# Nanobody mutations at the surface of a DUF559 protein

The target, a DUF559 domain-containing protein from Sphingomonadales: MPRDLSKARELRDNLSLPEGLLWRLLKGSPDGVHFRSQHPIGDYVLDFYCAKAKVAFEIDGIAHDMGDRPERDAARDAWLKGLGIEVVRIPATDVLKSPEDVAESIVRYCKR

The starting nanobody, numbered sequentially along its chain: QVQLVESGGGLVQAGGSLRLSCAASRRLLVLLTIAWFRQAPGKEREFVAKISWGEGTTTYGDSVKGRFTISRDKGKNTVYLQMDSLKPEDTAVYYCAALYGRGSEVSASDVDYWGQGTQVTVSS

The predicted pose of the binder on its target:
């Protein structure tokens, strides 16, 4: 199989601890709000995406992305905003401290 | 639950300045919007300003644009309202408020958590 399939398999299999904790709470469509994990769009993959609200939630701090790519993040966010998609970055530490609080806030945010 | 405590109110002469603070009891999640409302005697609560906690995007009521500035300090878990060029009409109890929201419009009925308020009095 090509190297690209190996990368896709790696992406699917490599949920970080905060991503895994949060997905367990979101995958059941809490309060009727449906989420996708690892949602591909353009050249990007969104950590969690609510299509009805058009909001992506990105767990910040995974793979040492903190502070070293602000211009890349701004260009990506602008591109997604052109599609009508809002990007919200959530610190991994918030998820680790209380994934339940983060999940509830995400659901409330999407329902507004 | 989030508890919000306002401070910095007081008596000030017209044309003066005052800075209000709103401290949260716990670390605010990035999805919150923090707002200031005010209520003059005999009137309903009026939207003053809001800021998204995550992005820092600000919106102001028409009566305060150009005179008031809302800001936040994530490290101190605090939102500020800098009030310049104060007028007697600004006299009110000022309330800090928090809500989950993506909309541009904020009414008092959208608020999830209220502070207890701080009095601002602007004398002639």
């Amino acid at each position: 199989m090509p190297r690209d399939l190996s990368k896709a398999r790696e992406l699917r299999d490599n949920l970080s601890l905060p991503e895994g904790l949060l997905w367990r709470l979101l995958k059941g469509s809490p309060d009727g709000v449906h989420f996708r994990s690892q949602h591909p769009i353009g050249d990007y993959v969104l950590d969690f995406y609510c299509a009805k609200a058009k909001v992506a939630f990105e767990i910040d701090g995974i793979a040492h992305d903190m502070g070293d790519r602000p211009e890349r993040d701004a260009a990506r966010d602008a591109w997604l905003k052109g599609l009508g998609i809002e990007v919200v970055r959530i610190p991994a530490t918030d998820v680790l401290k209380s994934p339940e609080d983060v999940a509830e806030s995400i659901v409330r945010y999407c329902k507004r | 639950q989030v508890q919000l405590v306002e401070s910095g109110g007081g008596l000030v002469q017209a044309g003066g300045s005052l800075r209000l603070s709103c401290a949260a009891s716990r670390r605010l999640l990035v999805l919150l919007t923090i707002a200031w409302f005010r209520q003059a005697p005999g009137k309903e609560r009026e939207f003053v300003a809001k800021i998204s906690w995550g992005e820092g995007t600000t919106t102001y009521g028409d009566s305060v644009k150009g005179r008031f500035t809302i800001s936040r300090d994530k490290g101190k878990n605090t939102v500020y309202l800098q009030m310049d060029s104060l007028k007697p009409e600004d006299t009110a109890v000022y309330y800090c408020a928090a809500l989950y929201g993506r909309g541009s419009e904020v009414s008092a009925s959208d608020v999830d958590y209220w502070g207890q308020g701080t009095q601002v009095t602007v004398s002639s």

All structures and effects described here came from computational prediction, and none was confirmed by experiment.

## The hydrophobic patch and nearby charges

The first mutant combined Leu31Ala in CDR1 with Tyr100Phe in CDR3. Leu31 had nestled among the target's Phe57, Val88, Ser105, Ile106 and Tyr109, while Tyr100 lay against Ser105 and Arg108 and made a backbone hydrogen bond to Arg112. Following these mutations, the target was predicted to be bound far worse than by the starting design. No reliable pose emerged. Alanine may have left the patch underfilled, but the lost tyrosine hydroxyl could also have mattered.

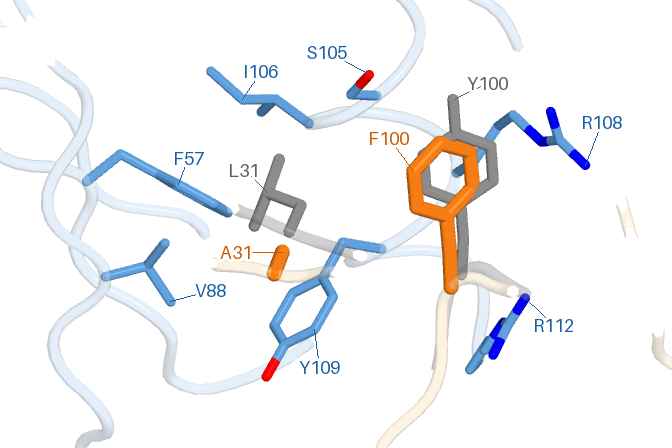
Leu31Ala and Tyr100Phe near the target's Phe57, Val88, Arg108 and Tyr109, with old side chains gray, new ones orange and target residues blue. The close-ups each come from a single predicted structure, whose polar contacts are dashed; the text follows the consensus of the predictions, so the two can differ.

Asp112Ser replaced a CDR3 aspartate that formed salt bridges with the target's Arg108 and Arg112. Its predicted affinity came out far behind the starting design's. The binding mode became uncertain, probably because neutral serine could not balance the arginines.

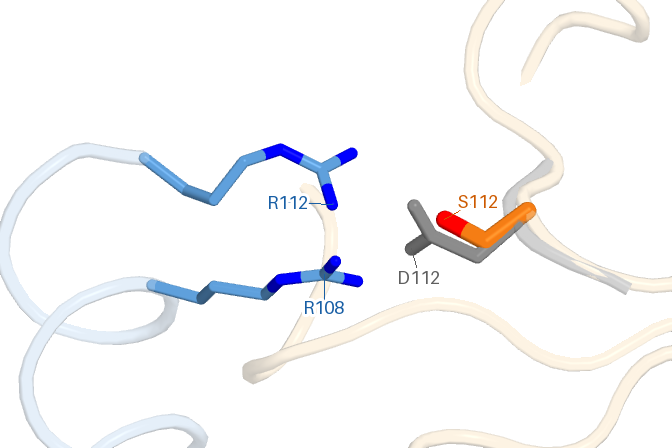
Asp112Ser, overlaid on the earlier pose, with the target's Arg108 and Arg112.

Glu55Ala removed a CDR2 charge lying near the target's similarly charged Glu86. This mutant was predicted to be a much weaker binder. It had no dependable pose, and the contacts did not explain why removing an apparent repulsion hurt.

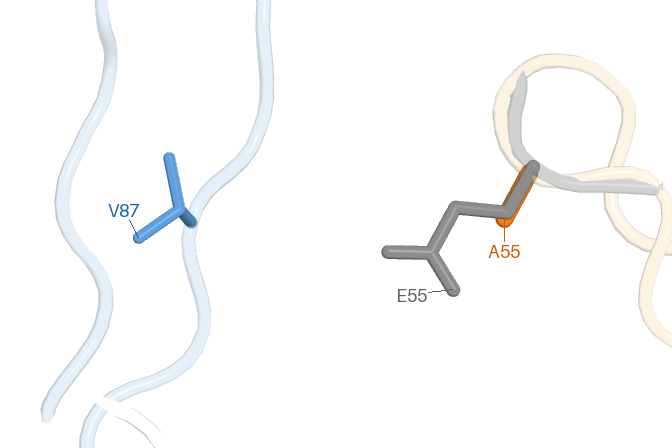
Glu55Ala, overlaid on the earlier pose, with the target's Val87.

Gly101Asn and Asp112Glu changed a CDR3 glycine that grazed the target's Tyr109 and the aspartate bridging its arginines. The predicted binding outlook was positive, and this mutant became the working design. Asn101 brushed the target's Tyr109 and Arg112, Glu112 paired with Arg108 alone, and the binder's Arg102 left Tyr109. Glutamate's longer reach or a stiffer loop without glycine might have helped.

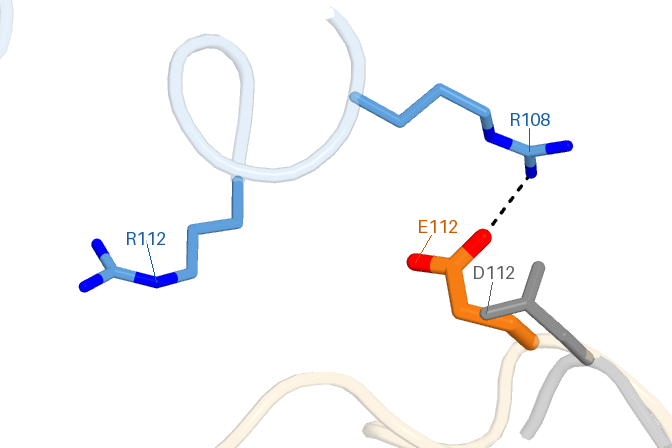
Asp112Glu with the target's Arg108 and Arg112.

## Along the target's C-terminal helix

Tyr113Leu altered a binder residue with no lasting target contact. After this mutation, the target was expected to be bound far worse than by the working design. The complex could not be modelled with confidence. Perhaps the aromatic ring had supported CDR3 from within the nanobody.

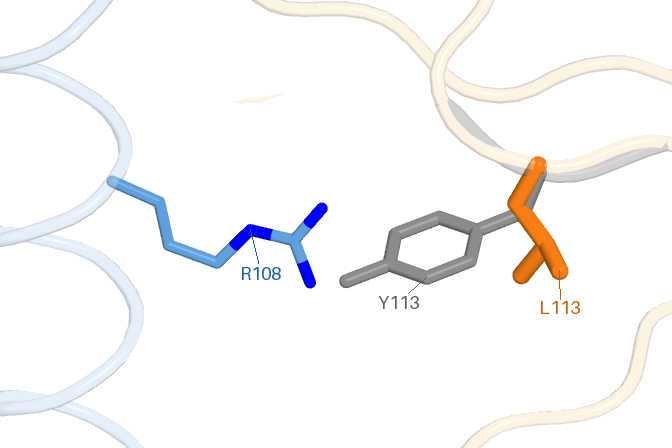
Tyr113Leu, overlaid on the earlier pose, with the target's Arg108.

Arg26Tyr and Leu31Arg replaced the CDR1 salt bridge to the target's Asp101 and the leucine in the hydrophobic patch. The predicted affinity fell far behind the working design's. No convincing pose was found. Both losing an ion pair and pushing a charge into a nonpolar site were plausible costs.

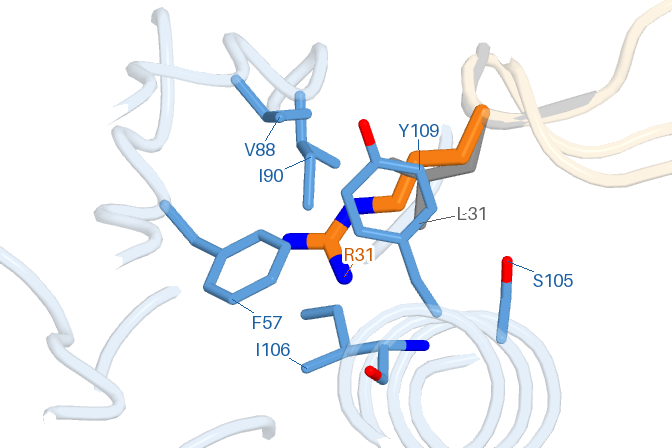
Leu31Arg, overlaid on the earlier pose, with the target's Phe57, Val88, Ile106 and Tyr109.

Tyr100Gln exchanged the ring that now rested on the target's Arg108 and Tyr109. As a variant of the working design, it was a weaker binder in the prediction. Gln100 hydrogen-bonded to the target's Ser105, touched Arg108 and made a backbone hydrogen bond to Arg112, while the binder's Arg102 regained Ala53 and Tyr109. These additions apparently could not make up for a broad aromatic face.

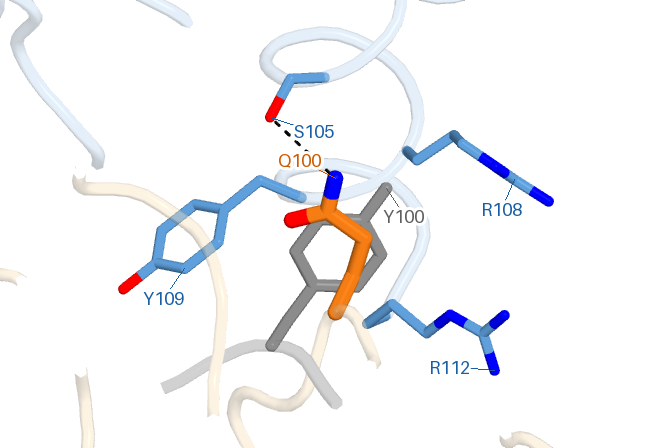
Tyr100Gln with the target's Ser105, Arg108, Tyr109 and Arg112.

Glu55Ala returned alongside Glu112Asp. Glu55 by now had no regular target partner, and Glu112 paired with the target's Arg108. The computed binding outlook was negative. Ala55 made no steady contact, although Asp112 reached both target arginines and the binder's Tyr100 and Arg102 gained hydrogen bonds. The contacts did not account for the decline, and either mutation could have caused it.

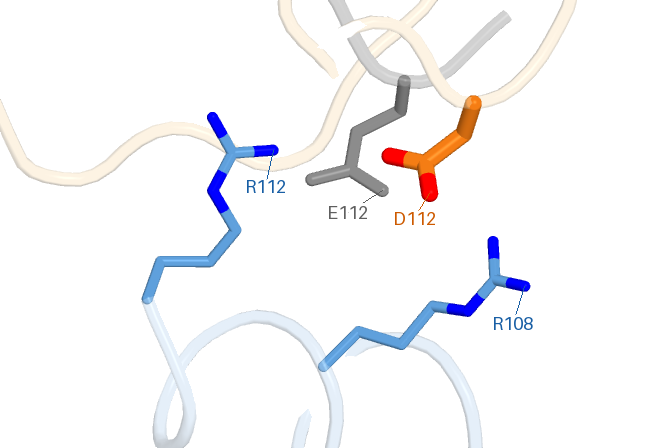
Glu112Asp with the target's Arg108 and Arg112.

## Where helix meets strand

Leu31Tyr and Asn101Leu changed the leucine in the patch and the asparagine skimming the target's Tyr109 and Arg112. With both in place, the target was predicted to be bound far worse than by the working design. The pose was unreliable. Tyrosine may have been too bulky or polar for the patch, though Leu101 could have shared the blame.

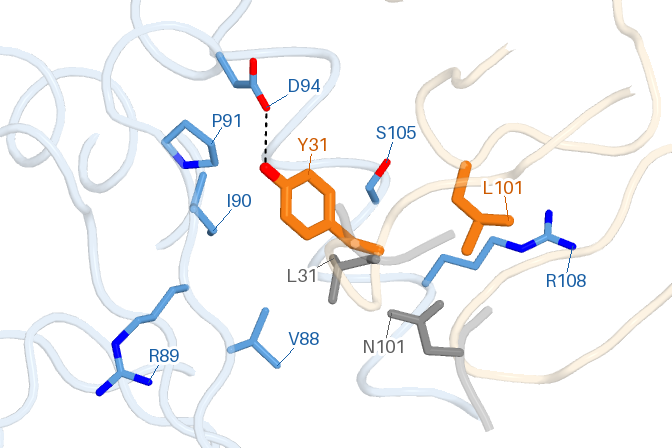
Leu31Tyr and Asn101Leu with the target's Val88, Ile90, Ser105 and Arg108.

Arg26Ile and Tyr100Ile replaced the partner of the target's Asp101 and the ring on Arg108 and Tyr109. The modelled affinity came out far behind the working design's. Ile100 kept those neighbors, but Ile26 found none and the nanobody shifted. Its Arg27 switched from the target's Asp94 to Asp101, Leu28 gained contacts, and Leu29 and Val30 lost theirs. The lost charge, the smaller side chain at 100, or both may have unsettled the fit.

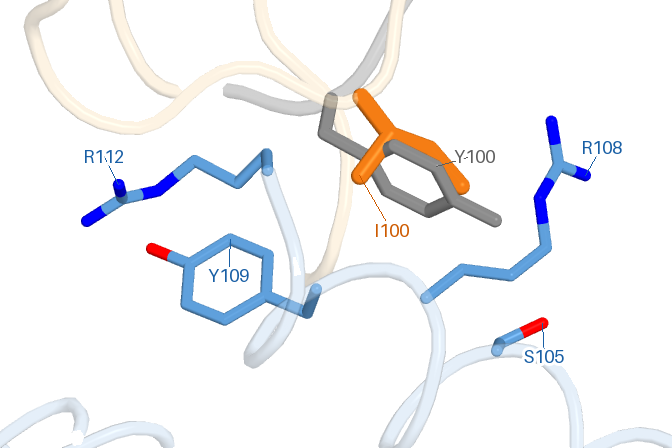
Tyr100Ile with the target's Ser105, Arg108, Tyr109 and Arg112.

Gly54Glu and Glu112Asp changed a CDR2 glycine without steady target contact and the glutamate paired with the target's Arg108. This variant was predicted to be a much weaker binder than the working design. The pose moved, neither new residue held the target, and the binder's Arg27 lost Asp94. Since aspartate at 112 had formed salt bridges in other designs, the added CDR2 charge was a suspect, though it was never tested alone.

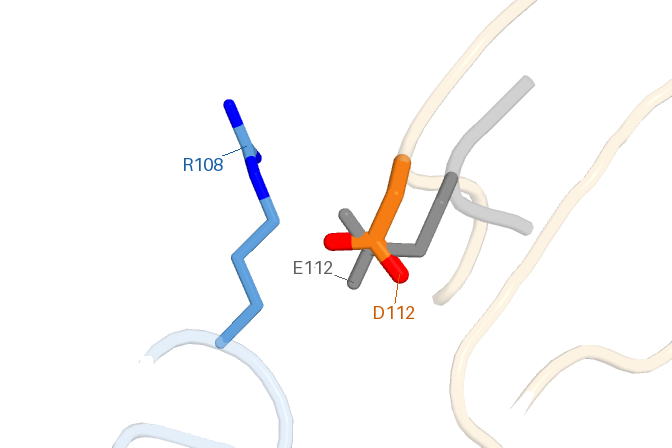
Glu112Asp with the target's Arg108.

Leu31Phe and Asn101Asp again altered the leucine in the patch and the asparagine beside the target's Tyr109 and Arg112. The predicted binding outlook was negative. Phe31 reached the target's Ile90 but lost Phe57, and the binder's Val30 lost Ile90. The new aspartate only grazed Tyr109, while the binder's Tyr100 and Arg102 gained hydrogen bonds. The ring may have seated less well than leucine, but the new charge confounded the comparison.

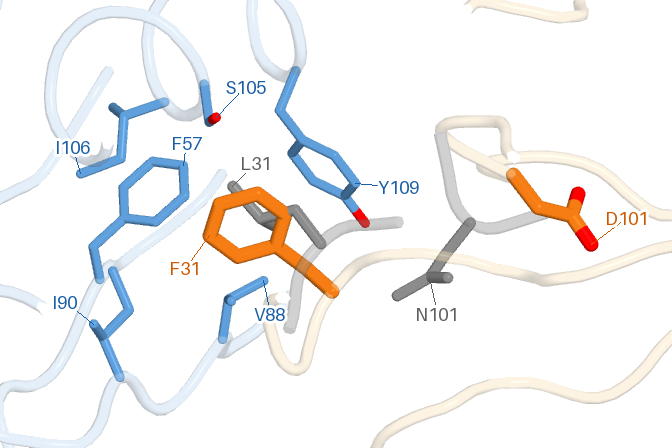
Leu31Phe and Asn101Asp with the target's Phe57, Val88, Ile90 and Tyr109.

Val30Leu and Leu31Ile reshaped a valine lying on the target's Ile90 and Pro91 and the adjacent leucine in the patch. Following these mutations, the target was expected to be bound far worse than by the working design. No trustworthy pose remained. Both swaps preserved hydrophobicity, suggesting that side-chain shape mattered here.

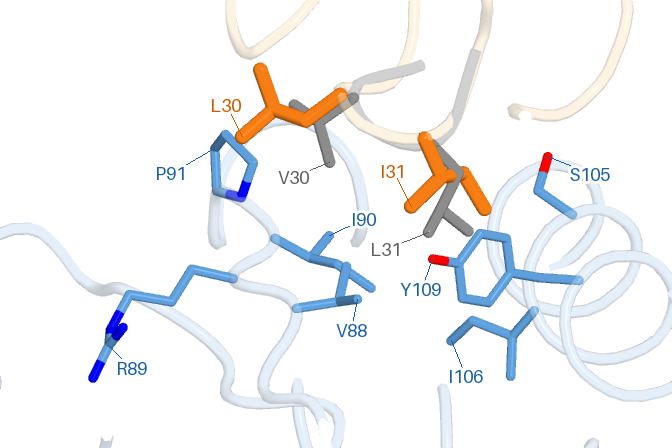
Val30Leu and Leu31Ile with the target's Val88, Ile90, Pro91 and Ile106.

## The CDR loops across the helix and strands

Leu28Phe in CDR1 and Gly54Asn in CDR2 changed residues that lacked persistent target contacts. The predicted affinity came out ahead, and this mutant became the working design. Phe28 settled against the target's Ile90, Asp94, Val102 and Ser105, while Asn54 had no steady partner. The salt bridges of the binder's Arg26 and Arg27 disappeared, as did Leu29's contact with the target's Asp94. Burial of the new ring may have outweighed these losses, although its effect was not isolated.

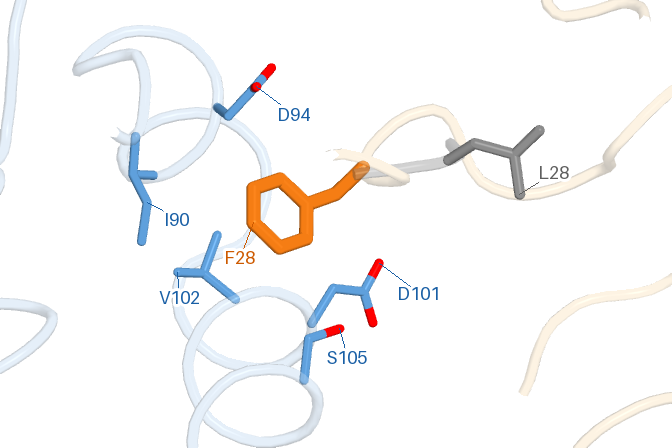
Leu28Phe with the target's Ile90, Asp94, Val102 and Ser105.

Leu29Pro replaced a CDR1 leucine now out of regular contact with the target. The variant was predicted to be a much stronger binder and became the working design. Pro29 only brushed the target's Ser105, but the pose shifted. The binder's Val30 met Val102, and Leu31 added Ile90 and a backbone hydrogen bond to Ser105, while Phe28 withdrew from Ile90, Asp94 and Val102. Proline restricts the backbone, so it probably helped by shaping the loop to seat its neighbors.

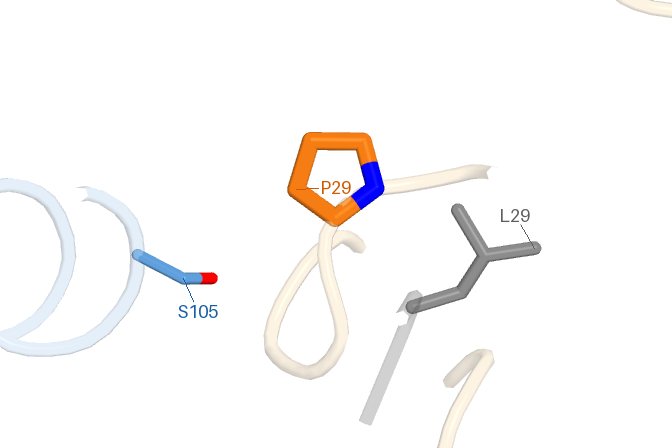
Leu29Pro with the target's Ser105.

Leu31Phe and Asn101Ser replaced the leucine, now also touching the target's Ile90 and hydrogen-bonded to Ser105, and the asparagine grazing Tyr109. The computed binding outlook was strongly negative. The pose could not be established. The reshaped loop may have left little room for a ring, though serine's part was unknown.

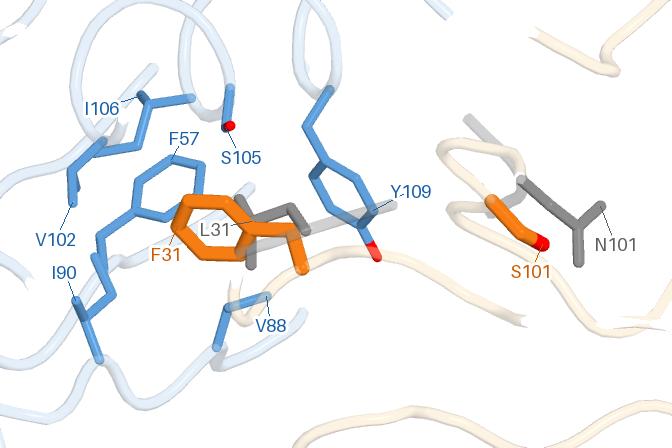
Leu31Phe and Asn101Ser with the target's Phe57, Val88, Ile90, Ser105 and Tyr109.

Arg102Val removed a CDR3 arginine that hydrogen-bonded to the backbone of the target's Ala53, formed a salt bridge with Glu86, and lay along Tyr109 and Arg112. After this mutation, the target was predicted to be bound far worse than by the working design. The valine retained only Arg112, and the binder's Tyr100 lost Ser105, although Asn54 gained Pro91. Valine presumably lacked the reach and charge to link these target residues.

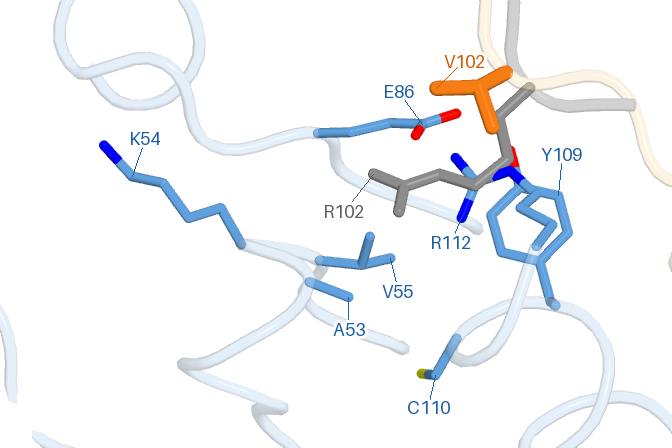
Arg102Val with the target's Ala53, Glu86, Tyr109 and Arg112.

## The interface as a whole

The best design carried Leu28Phe, Leu29Pro, Gly54Asn, Gly101Asn and Asp112Glu. It was predicted to bind far better than the starting design, with a confidently modelled interface.

Its sequence: QVQLVESGGGLVQAGGSLRLSCAASRRFPVLLTIAWFRQAPGKEREFVAKISWNEGTTTYGDSVKGRFTISRDKGKNTVYLQMDSLKPEDTAVYYCAALYNRGSEVSASDVEYWGQGTQVTVSS

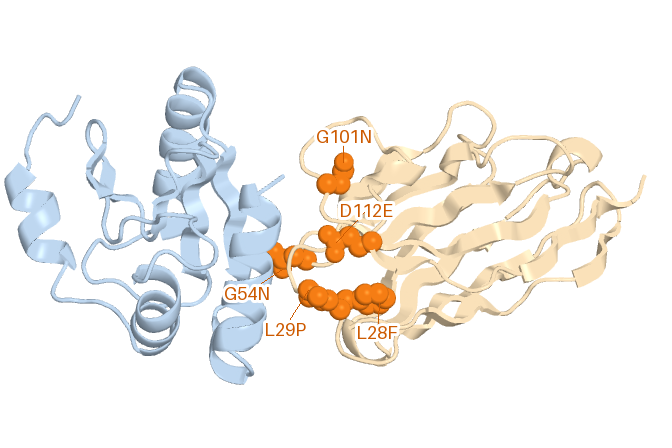
The whole final complex, with the target pale blue, the binder pale orange and side chains that differ from the start as orange spheres.

The predictions favored leucine at binder position 31, filling the target's patch of Phe57, Val88, Ile90, Ile106 and Tyr109, with Val30 beside it and proline at 29 apparently setting the loop. Every replacement of Leu31 fared worse, though each came with a second mutation. In CDR3, they favored tyrosine at 100 against the target's helix, arginine at 102 reaching Ala53 and Glu86, and an acidic residue at 112 facing Arg108. At the edges, the binder's Arg26 paired with the target's Asp101 in the final complex, and Asn54 hydrogen-bonded to the backbone of Arg89.

The predictions argued against neutralizing binder positions 102 or 112, trading the ring at 100 for extra hydrogen bonds, or treating Glu55 and Tyr113 as dispensable because they made no obvious favorable contact.